Point mutations in a minibinder against a Rhodothermus BON domain-containing protein

Target sequence: MTLGHSPSPSHTASDHALALRLARVLEQIPACAIHVYVVEGHVTLCGRVASEDVLTQLLERVRTTPGVRSVKSSVHVLSTTPPISPLGI

Starting binder sequence: HEEEPAEEEEIAELIELLAELRYLRNQIRRLRRFLRSQIRELRYGNLSREERRQEREMIRDAREFLRQIMRHYRRLLRRYRRRAAAAQ

Here is the predicted structure of the unmutated complex.
């Protein structure tokens, strides 16, 4: 990758800059309990969201953020609410 | 101080490497904190069977990503050390 050996000046492909862009994206998506981790443009999302609509919005916004090379999601939606099911375990 | 522009660029690259290493160290700390909280939820949370399966999957994926970040961090640290030694 080009991170530590960038020719010099305005190389802005650092993970830090991408993380800041993603933080602004997450601020636009309310009520998310999401953690974002970035390495070399590869983004991992971990956490929980309340609905499929929020998850779809989140993934779309993250995938289209400049600098994102890939997205791996470990975000779970706990909205499969058939009424209270006693079949847990 | 001839060659000063080239030396200034070398120093700037070392500073950028340090900033990236610090960023990665922060990400590692955050991911470890997330892992600890999810492991506590798996052990002590009142989770349904489906929720337990989802929690285990999340923990597995986060652990694999932590391994990737650690590998990257170690590579960058070695590069930094080589460049810092050569600049002395």
């Amino acid at each position: 990758m080009t991170l530590g050996h960038s020719p010099s000046p305005s190389h802005t492909a650092s993970d830090h800059a991408l993380a800041l862009r993603l933080a602004r994206v997450l601020e636009q998506i309310p009520a998310c309990a999401i953690h974002v981790y970035v390495v070399e443009g590869h983004v991992t999302l971990c956490g929980r969201v309340a609905s499929e609509d929020v998850l779809t919005q989140l993934l779309e916004r993250v995938r289209t953020t400049p600098g994102v090379r890939s997205v791996k999601s470990s975000v779970h939606v706990l909205s499969t609410t058939p009424p209270i099911s006693p079949l847990g375990i | 101080h001839e060659e000063e522009p080239a030396e200034e660029e070398e120093i700037a690259e070392l500073i950028e490497l340090l900033a990236e290493l610090r960023y990665l160290r922060n990400q590692i700390r955050r991911l470890r904190r997330f892992l600890r909280s999810q492991i506590r939820e798996l052990r002590y949370g009142n989770l349904s069977r489906e929720e337990r399966r989802q929690e285990r999957e999340m923990i597995r994926d986060a652990r694999e990503f932590l391994r990737q970040i650690m590998r990257h961090y170690r590579r960058l640290l070695r590069r930094y050390r080589r460049r810092a030694a050569a600049a002395q």

The site on this Rhodothermus BON domain-containing protein spans a strand surface and a neighbouring helix. The first helix of the 88-residue binder lies against target Asp15, His16 and Ala19 and continues across His35, Tyr37 and Cys46. Its second helix meets target Val39, Glu40, Thr44, Arg48, Ser74 and His76. All structures and effects on binding come from computational prediction, and none is measured. Each variant carries one binder mutation and is compared with the current lead, initially the starting sequence.

The predicted outcome of tyrosine 23 to arginine is essentially no change in engagement of the target. In the first helix, Tyr23 rests against target Asp15, His16 and Ala19 and hydrogen bonds to the Val38 backbone, whereas arginine keeps only His16. The binder shifts, and its Glu20, Leu24 and Gln27 find new contacts with target Thr12, Tyr37 and Val36, respectively. These may offset the lost ring. The lead is unchanged.

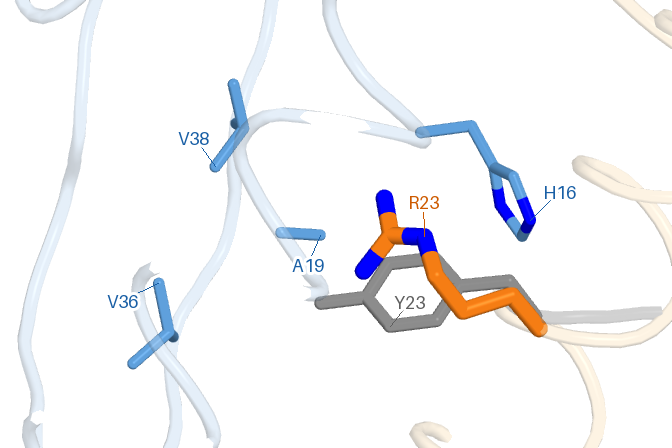
Tyrosine 23 to arginine near target His16, Ala19, Val36 and Val38, with the old binder overlaid on the new pose, the old side chain in gray, the new in orange and target residues in blue. Only one of the repeated predictions is pictured each time, with dashes for its possible hydrogen bonds; the text counts only contacts that most of the models share.

Predicted affinity for the glutamine 54 to phenylalanine variant stays about the same. Both side chains lie against target His76 from the second helix. The pose shifts and adds contacts elsewhere, including a salt bridge from binder Asp61 to target Lys72, but without net benefit. Gln54 stays.

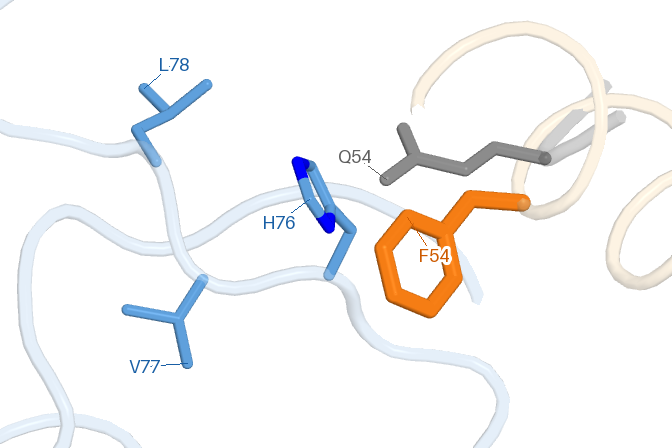
Glutamine 54 to phenylalanine beside target His76, Val77 and Leu78.

Changing glutamate 16 to glutamine leaves modelled binding much as it is. This first-helix glutamate only grazes target Pro9, and glutamine has no lasting partner, so the charge appears to contribute little. The mutation is not kept.

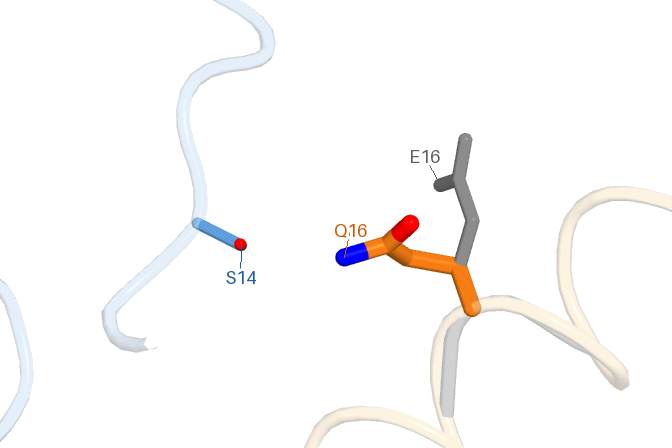
Glutamate 16 to glutamine near target Ser14, with the old binder overlaid on the new pose.

With glutamate 55 changed to aspartate, the binder is predicted to bind far more tightly. Both acids form a salt bridge from the second helix to target Arg48, but aspartate is one methylene shorter. Binder Asp61 also gains a salt bridge to target Lys72, and binder Phe65 reaches target Val38. The shorter link may seat the helix better, although the same two contacts appear in the Phe54 variant without benefit and cannot alone explain the gain. This variant becomes the current lead.

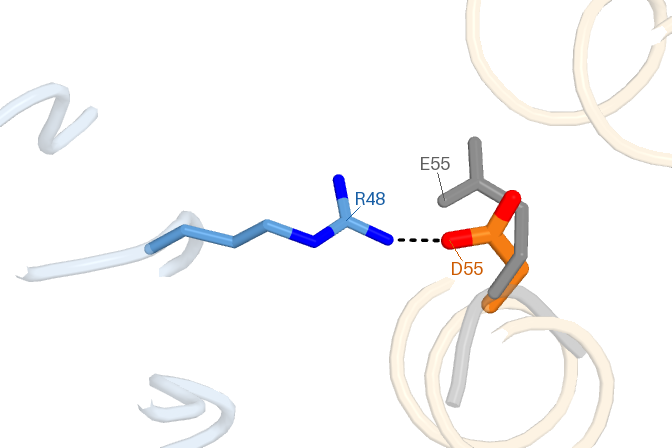
Glutamate 55 to aspartate beside target Arg48.

Phenylalanine 34 to leucine leaves the computed hold on the target much looser. From the first helix, the ring spans target His35 and Cys46, while leucine reaches only His35. Binder Tyr23 also loses contact with target Asp15. Hydrophobicity alone seems insufficient here, and the patch probably needs the breadth of the ring. Phe34 is retained.

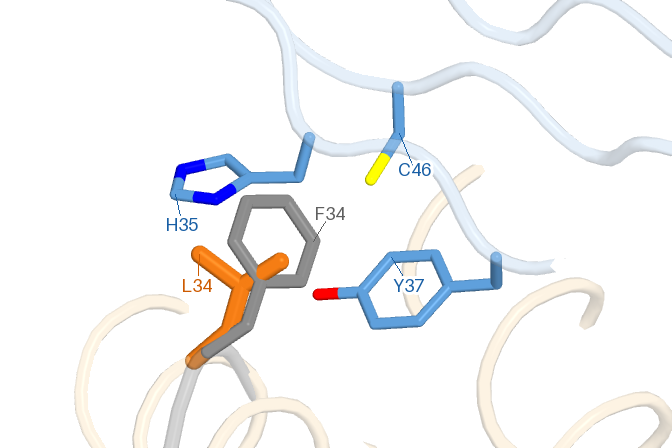
Phenylalanine 34 to leucine among target His35, Tyr37 and Cys46.

The glutamate 41 to phenylalanine variant has a far looser predicted grip. Glu41, late in the first helix, makes only marginal contact with target Arg48, and the variant cannot be placed reliably on the target. Replacing an acid with a bulky nonpolar ring near that arginine may be unfavorable, but there are no dependable contacts to confirm this. The lead keeps Glu41.

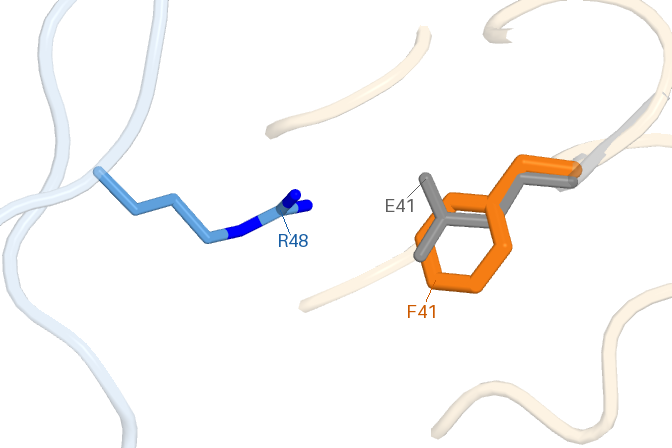
Glutamate 41 to phenylalanine near target Arg48, with the variant overlaid on the earlier pose.

The outcome of glutamate 64 to aspartate is a predicted loss in engagement. Glu64 in the second helix has no persistent partner in this lead, and aspartate just brushes target Lys72. The contacts do not explain the loss, though the lower helix propensity of aspartate could contribute. Glu64 stays.

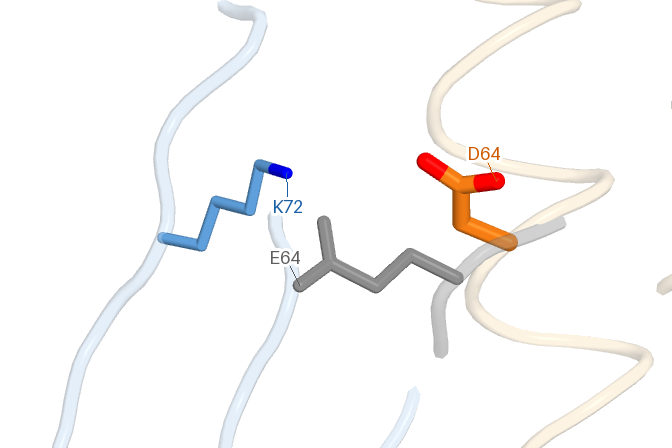
Glutamate 64 to aspartate near target Lys72.

Predicted affinity for the tyrosine 23 to phenylalanine variant goes up. The ring still covers target Asp15, His16 and Ala19. The tyrosine's earlier hydrogen bond to target Val38 is already absent in the current lead, so removing the hydroxyl may spare the cost of burying an unpaired polar group. Binder Glu16 gains a hydrogen bond to target His11 and binder Gln27 meets Val38, while binder Met58 leaves Gly47. The new lead carries Phe23 and Asp55.

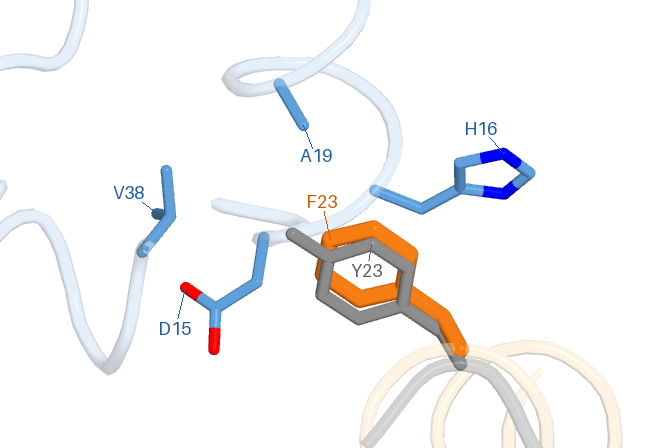
Tyrosine 23 to phenylalanine among target Asp15, His16, Ala19 and Val38.

Changing glutamine 38 to lysine has little effect on modelled binding. The first-helix glutamine has no regular partner, and lysine brings a positive charge near target Arg48. Any repulsion seems small, perhaps because the flexible side chain can turn toward solvent. Binder Glu16 loses target His11 without evident cost. The mutation is set aside.

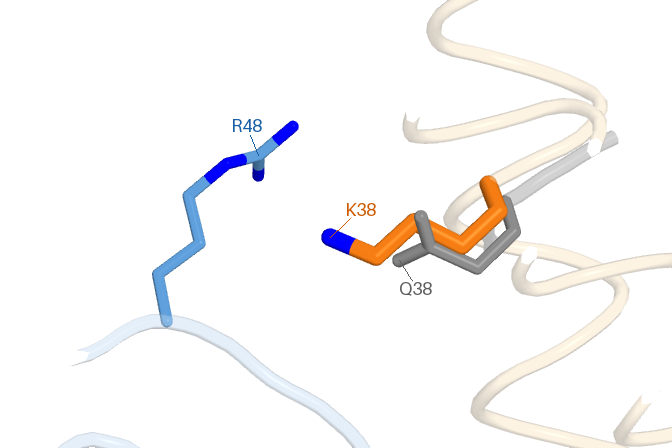
Glutamine 38 to lysine near target Arg48.

With leucine 42 changed to valine, the binder is expected to bind about as tightly as the current lead. Neither side chain engages the target from this late position in the first helix, which probably explains the tolerance. The contact between binder Glu16 and target His11 again disappears. Leu42 stays.

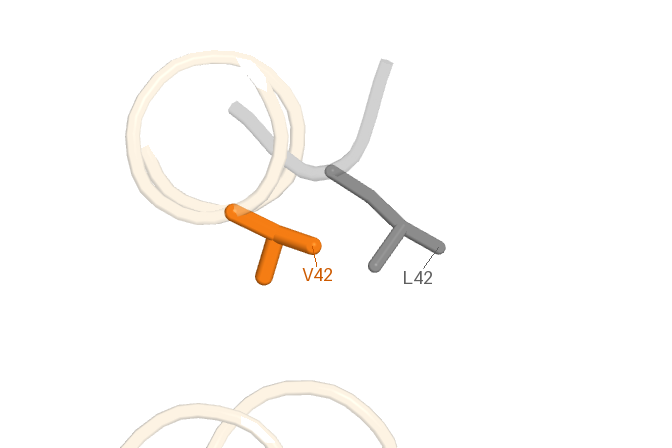
Leucine 42 to valine, with no target residue close enough to be drawn.

Phenylalanine 65 to tyrosine leaves the predicted hold much looser. Phe65 projects from the second helix against target Tyr37, Val38, Val39, His42 and Thr44. Tyrosine adds a hydrogen bond to the Tyr37 backbone but gives up Val38 and His42, and binder Glu16 and Glu20 lose target His11 and Ser14. Accommodating the hydroxyl likely displaces the ring from a snug, largely nonpolar seat, at a cost the new bond does not repay. Phe65 is retained.

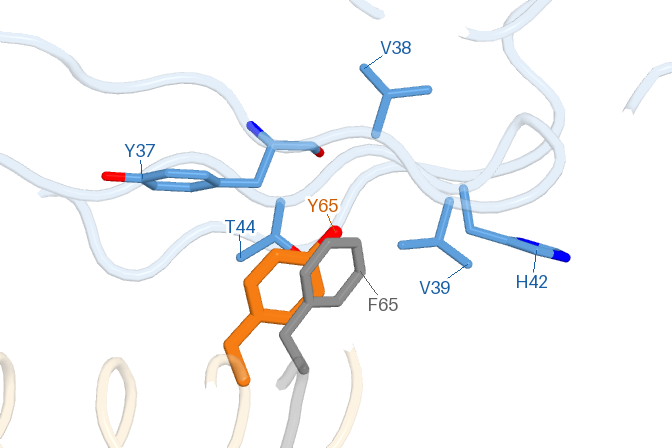
Phenylalanine 65 to tyrosine among target Tyr37, Val38, Val39, His42 and Thr44.

The computed grip of the arginine 30 to tyrosine variant is far looser than before. Arg30 in the first helix lies along target Tyr37 and hydrogen bonds to the Val36 backbone. Tyrosine loses that bond and only skims Tyr37, and a restored contact between binder Met58 and target Gly47 does not compensate. Arginine probably suits this strand because its long, flexible chain can follow the ring while its tip donates to the backbone. The lead keeps Arg30.

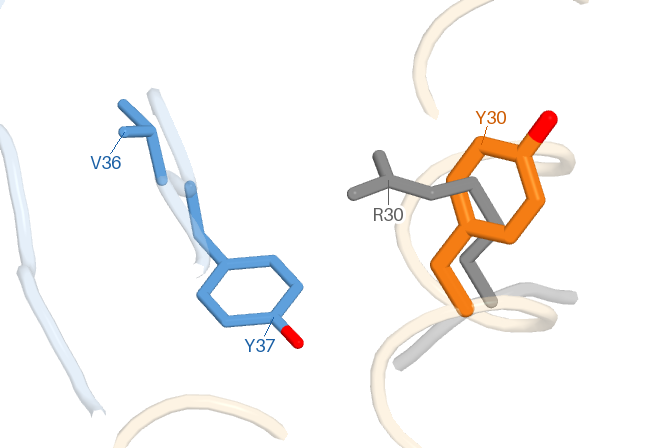
Arginine 30 to tyrosine beside target Val36 and Tyr37.

The predicted outcome of glutamate 4 to asparagine is no appreciable change. The position lies in the binder's N-terminal loop, and neither residue holds the target. Hydrogen bonds from binder Glu16 to target His11 and from binder His72 to target Glu40 lapse without apparent penalty. The lead is unchanged.

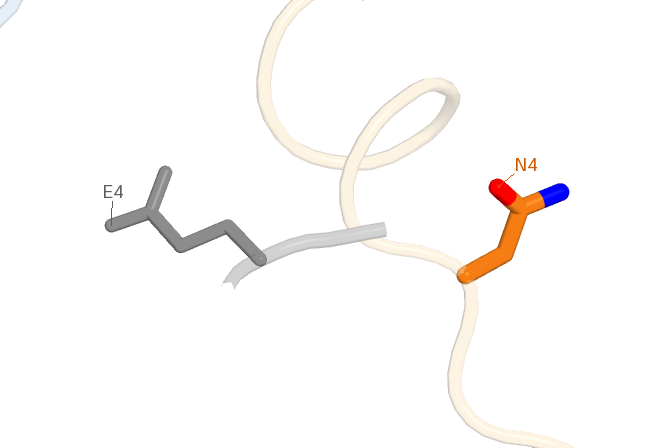
Glutamate 4 to asparagine, with the old binder overlaid on the new pose and no target residue close enough to be drawn.

Predicted affinity for the leucine 31 to phenylalanine variant goes down. Both side chains meet target Tyr37 from the first helix, but the neighbouring binder Arg30 loses its hydrogen bond to the target Val36 backbone. The larger ring may crowd Tyr37 and hold this turn of the helix off the strand. The mutation is not kept.

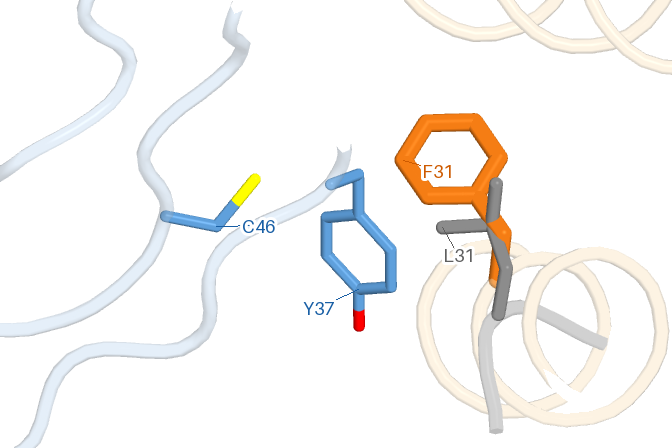
Leucine 31 to phenylalanine near target Tyr37 and Cys46.

Changing phenylalanine 23 to arginine greatly weakens modelled binding. Arginine keeps target Asp15 and His16 and hydrogen bonds to the Val38 backbone, but leaves Ala19. Binder Glu20 loses target Ser14, while binder Gln38 and Glu41 gain polar contacts with target Arg48. Arginine was neutral against tyrosine in the starting design, where the binder shifted. The present comparison is with a lead of higher predicted affinity, whose arrangement may depend more on a ring covering Ala19. Phe23 stays.

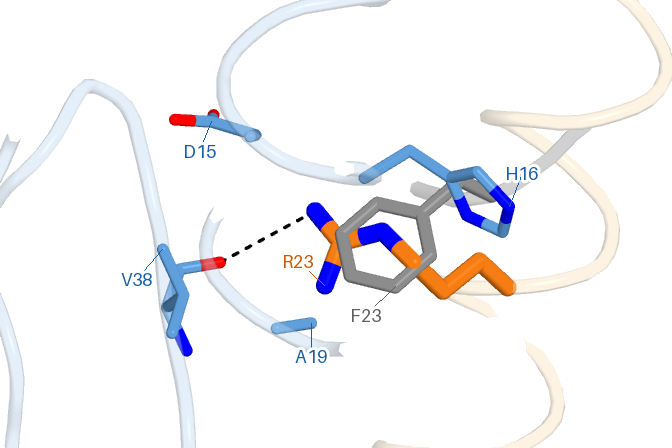
Phenylalanine 23 to arginine among target Asp15, His16, Ala19 and Val38.

With arginine 79 changed to glutamine, the binder is predicted to bind much like the current lead. Neither residue makes sustained contact from the far end of the second helix, so this charge appears dispensable for recognition. The lead is unchanged.

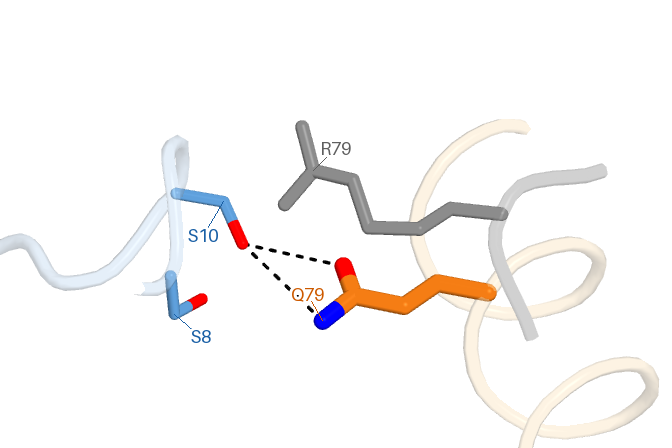
Arginine 79 to glutamine near target Ser8 and Ser10.

Leucine 31 to alanine leaves the computed hold on the target tighter. The methyl group still reaches target Tyr37, and binder Arg30 keeps its backbone hydrogen bond, although binder Gln27 leaves Tyr37 and Glu16 leaves His11. Together with the loss for phenylalanine, this suggests that space is limited and that a small, helix-favoring residue lets the binder settle against Tyr37. Ala31 joins Phe23 and Asp55 in the current lead.

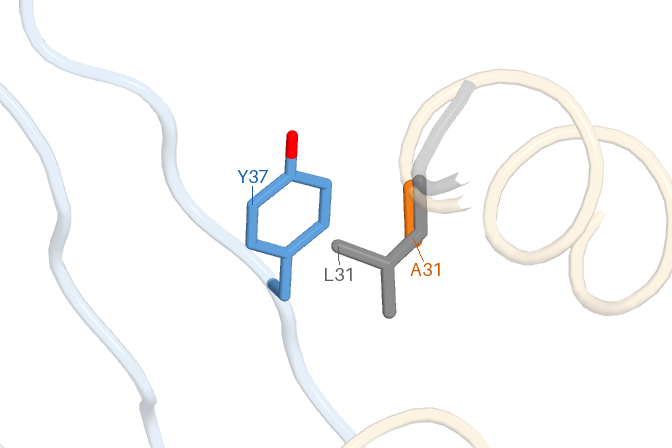
Leucine 31 to alanine beside target Tyr37.

The predicted grip of the glutamine 54 to glutamate variant is about the same as before. A hydrogen bond to target Arg48 becomes a salt bridge and the His76 contact persists, while binder Met58 loses target Ser74. Binder Asp55 already pairs with Arg48, so a second acid may add little. Gln54 stays.

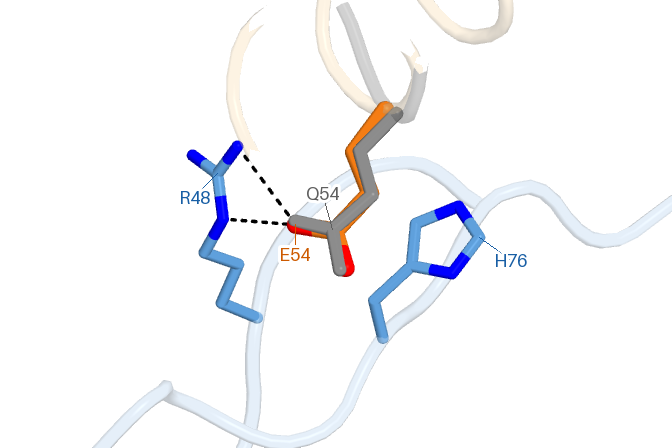
Glutamine 54 to glutamate beside target Arg48 and His76.

The outcome of glutamate 16 to leucine is no real change in predicted engagement. Neither side chain has a stable target partner in this background. As with glutamine here, the result suggests that the position matters little, in keeping with an intermittent contact to target His11. The mutation is not kept.

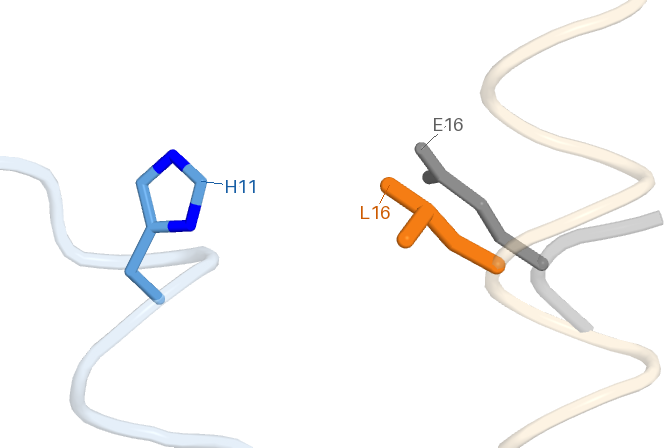
Glutamate 16 to leucine near target His11.

The best design overall combines glutamate 55 to aspartate, tyrosine 23 to phenylalanine and leucine 31 to alanine. Its interface is modelled with confidence, and its predicted binding is far stronger than that of the starting binder.

Final binder sequence: HEEEPAEEEEIAELIELLAELRFLRNQIRRARRFLRSQIRELRYGNLSREERRQDREMIRDAREFLRQIMRHYRRLLRRYRRRAAAAQ

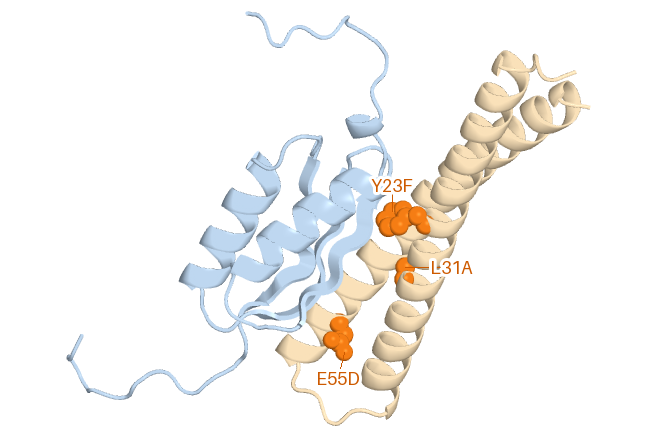
The final complex, with the target in pale blue, the binder in pale orange and the side chains that differ from the start as orange spheres.

For this target, the predictions favor three phenylalanines in the binder: Phe23 over target Asp15, His16 and Ala19, Phe34 across His35 and Cys46, and Phe65 against Tyr37, Val38 and Val39. Beside target Tyr37, they favor a small residue at binder position 31 and an arginine at 30 that reaches the Val36 backbone. Target Arg48 is best matched by the short acid Asp55. Glutamate is preferred to the alternatives tried at binder positions 41 and 64, and in the final model Glu64 forms a salt bridge with target Lys72.

The predictions argue against a hydroxyl on the ring at binder position 23 or 65, arginine in place of Phe23, leucine at 34, aspartate at 64 and the aromatic substitutions tried at 30, 31 and 41. Binder positions 4, 16, 38, 42, 54 and 79 tolerate the changes tested but gain nothing from them. Side chains that fit the surface appear to matter more than an extra hydrogen bond or salt bridge.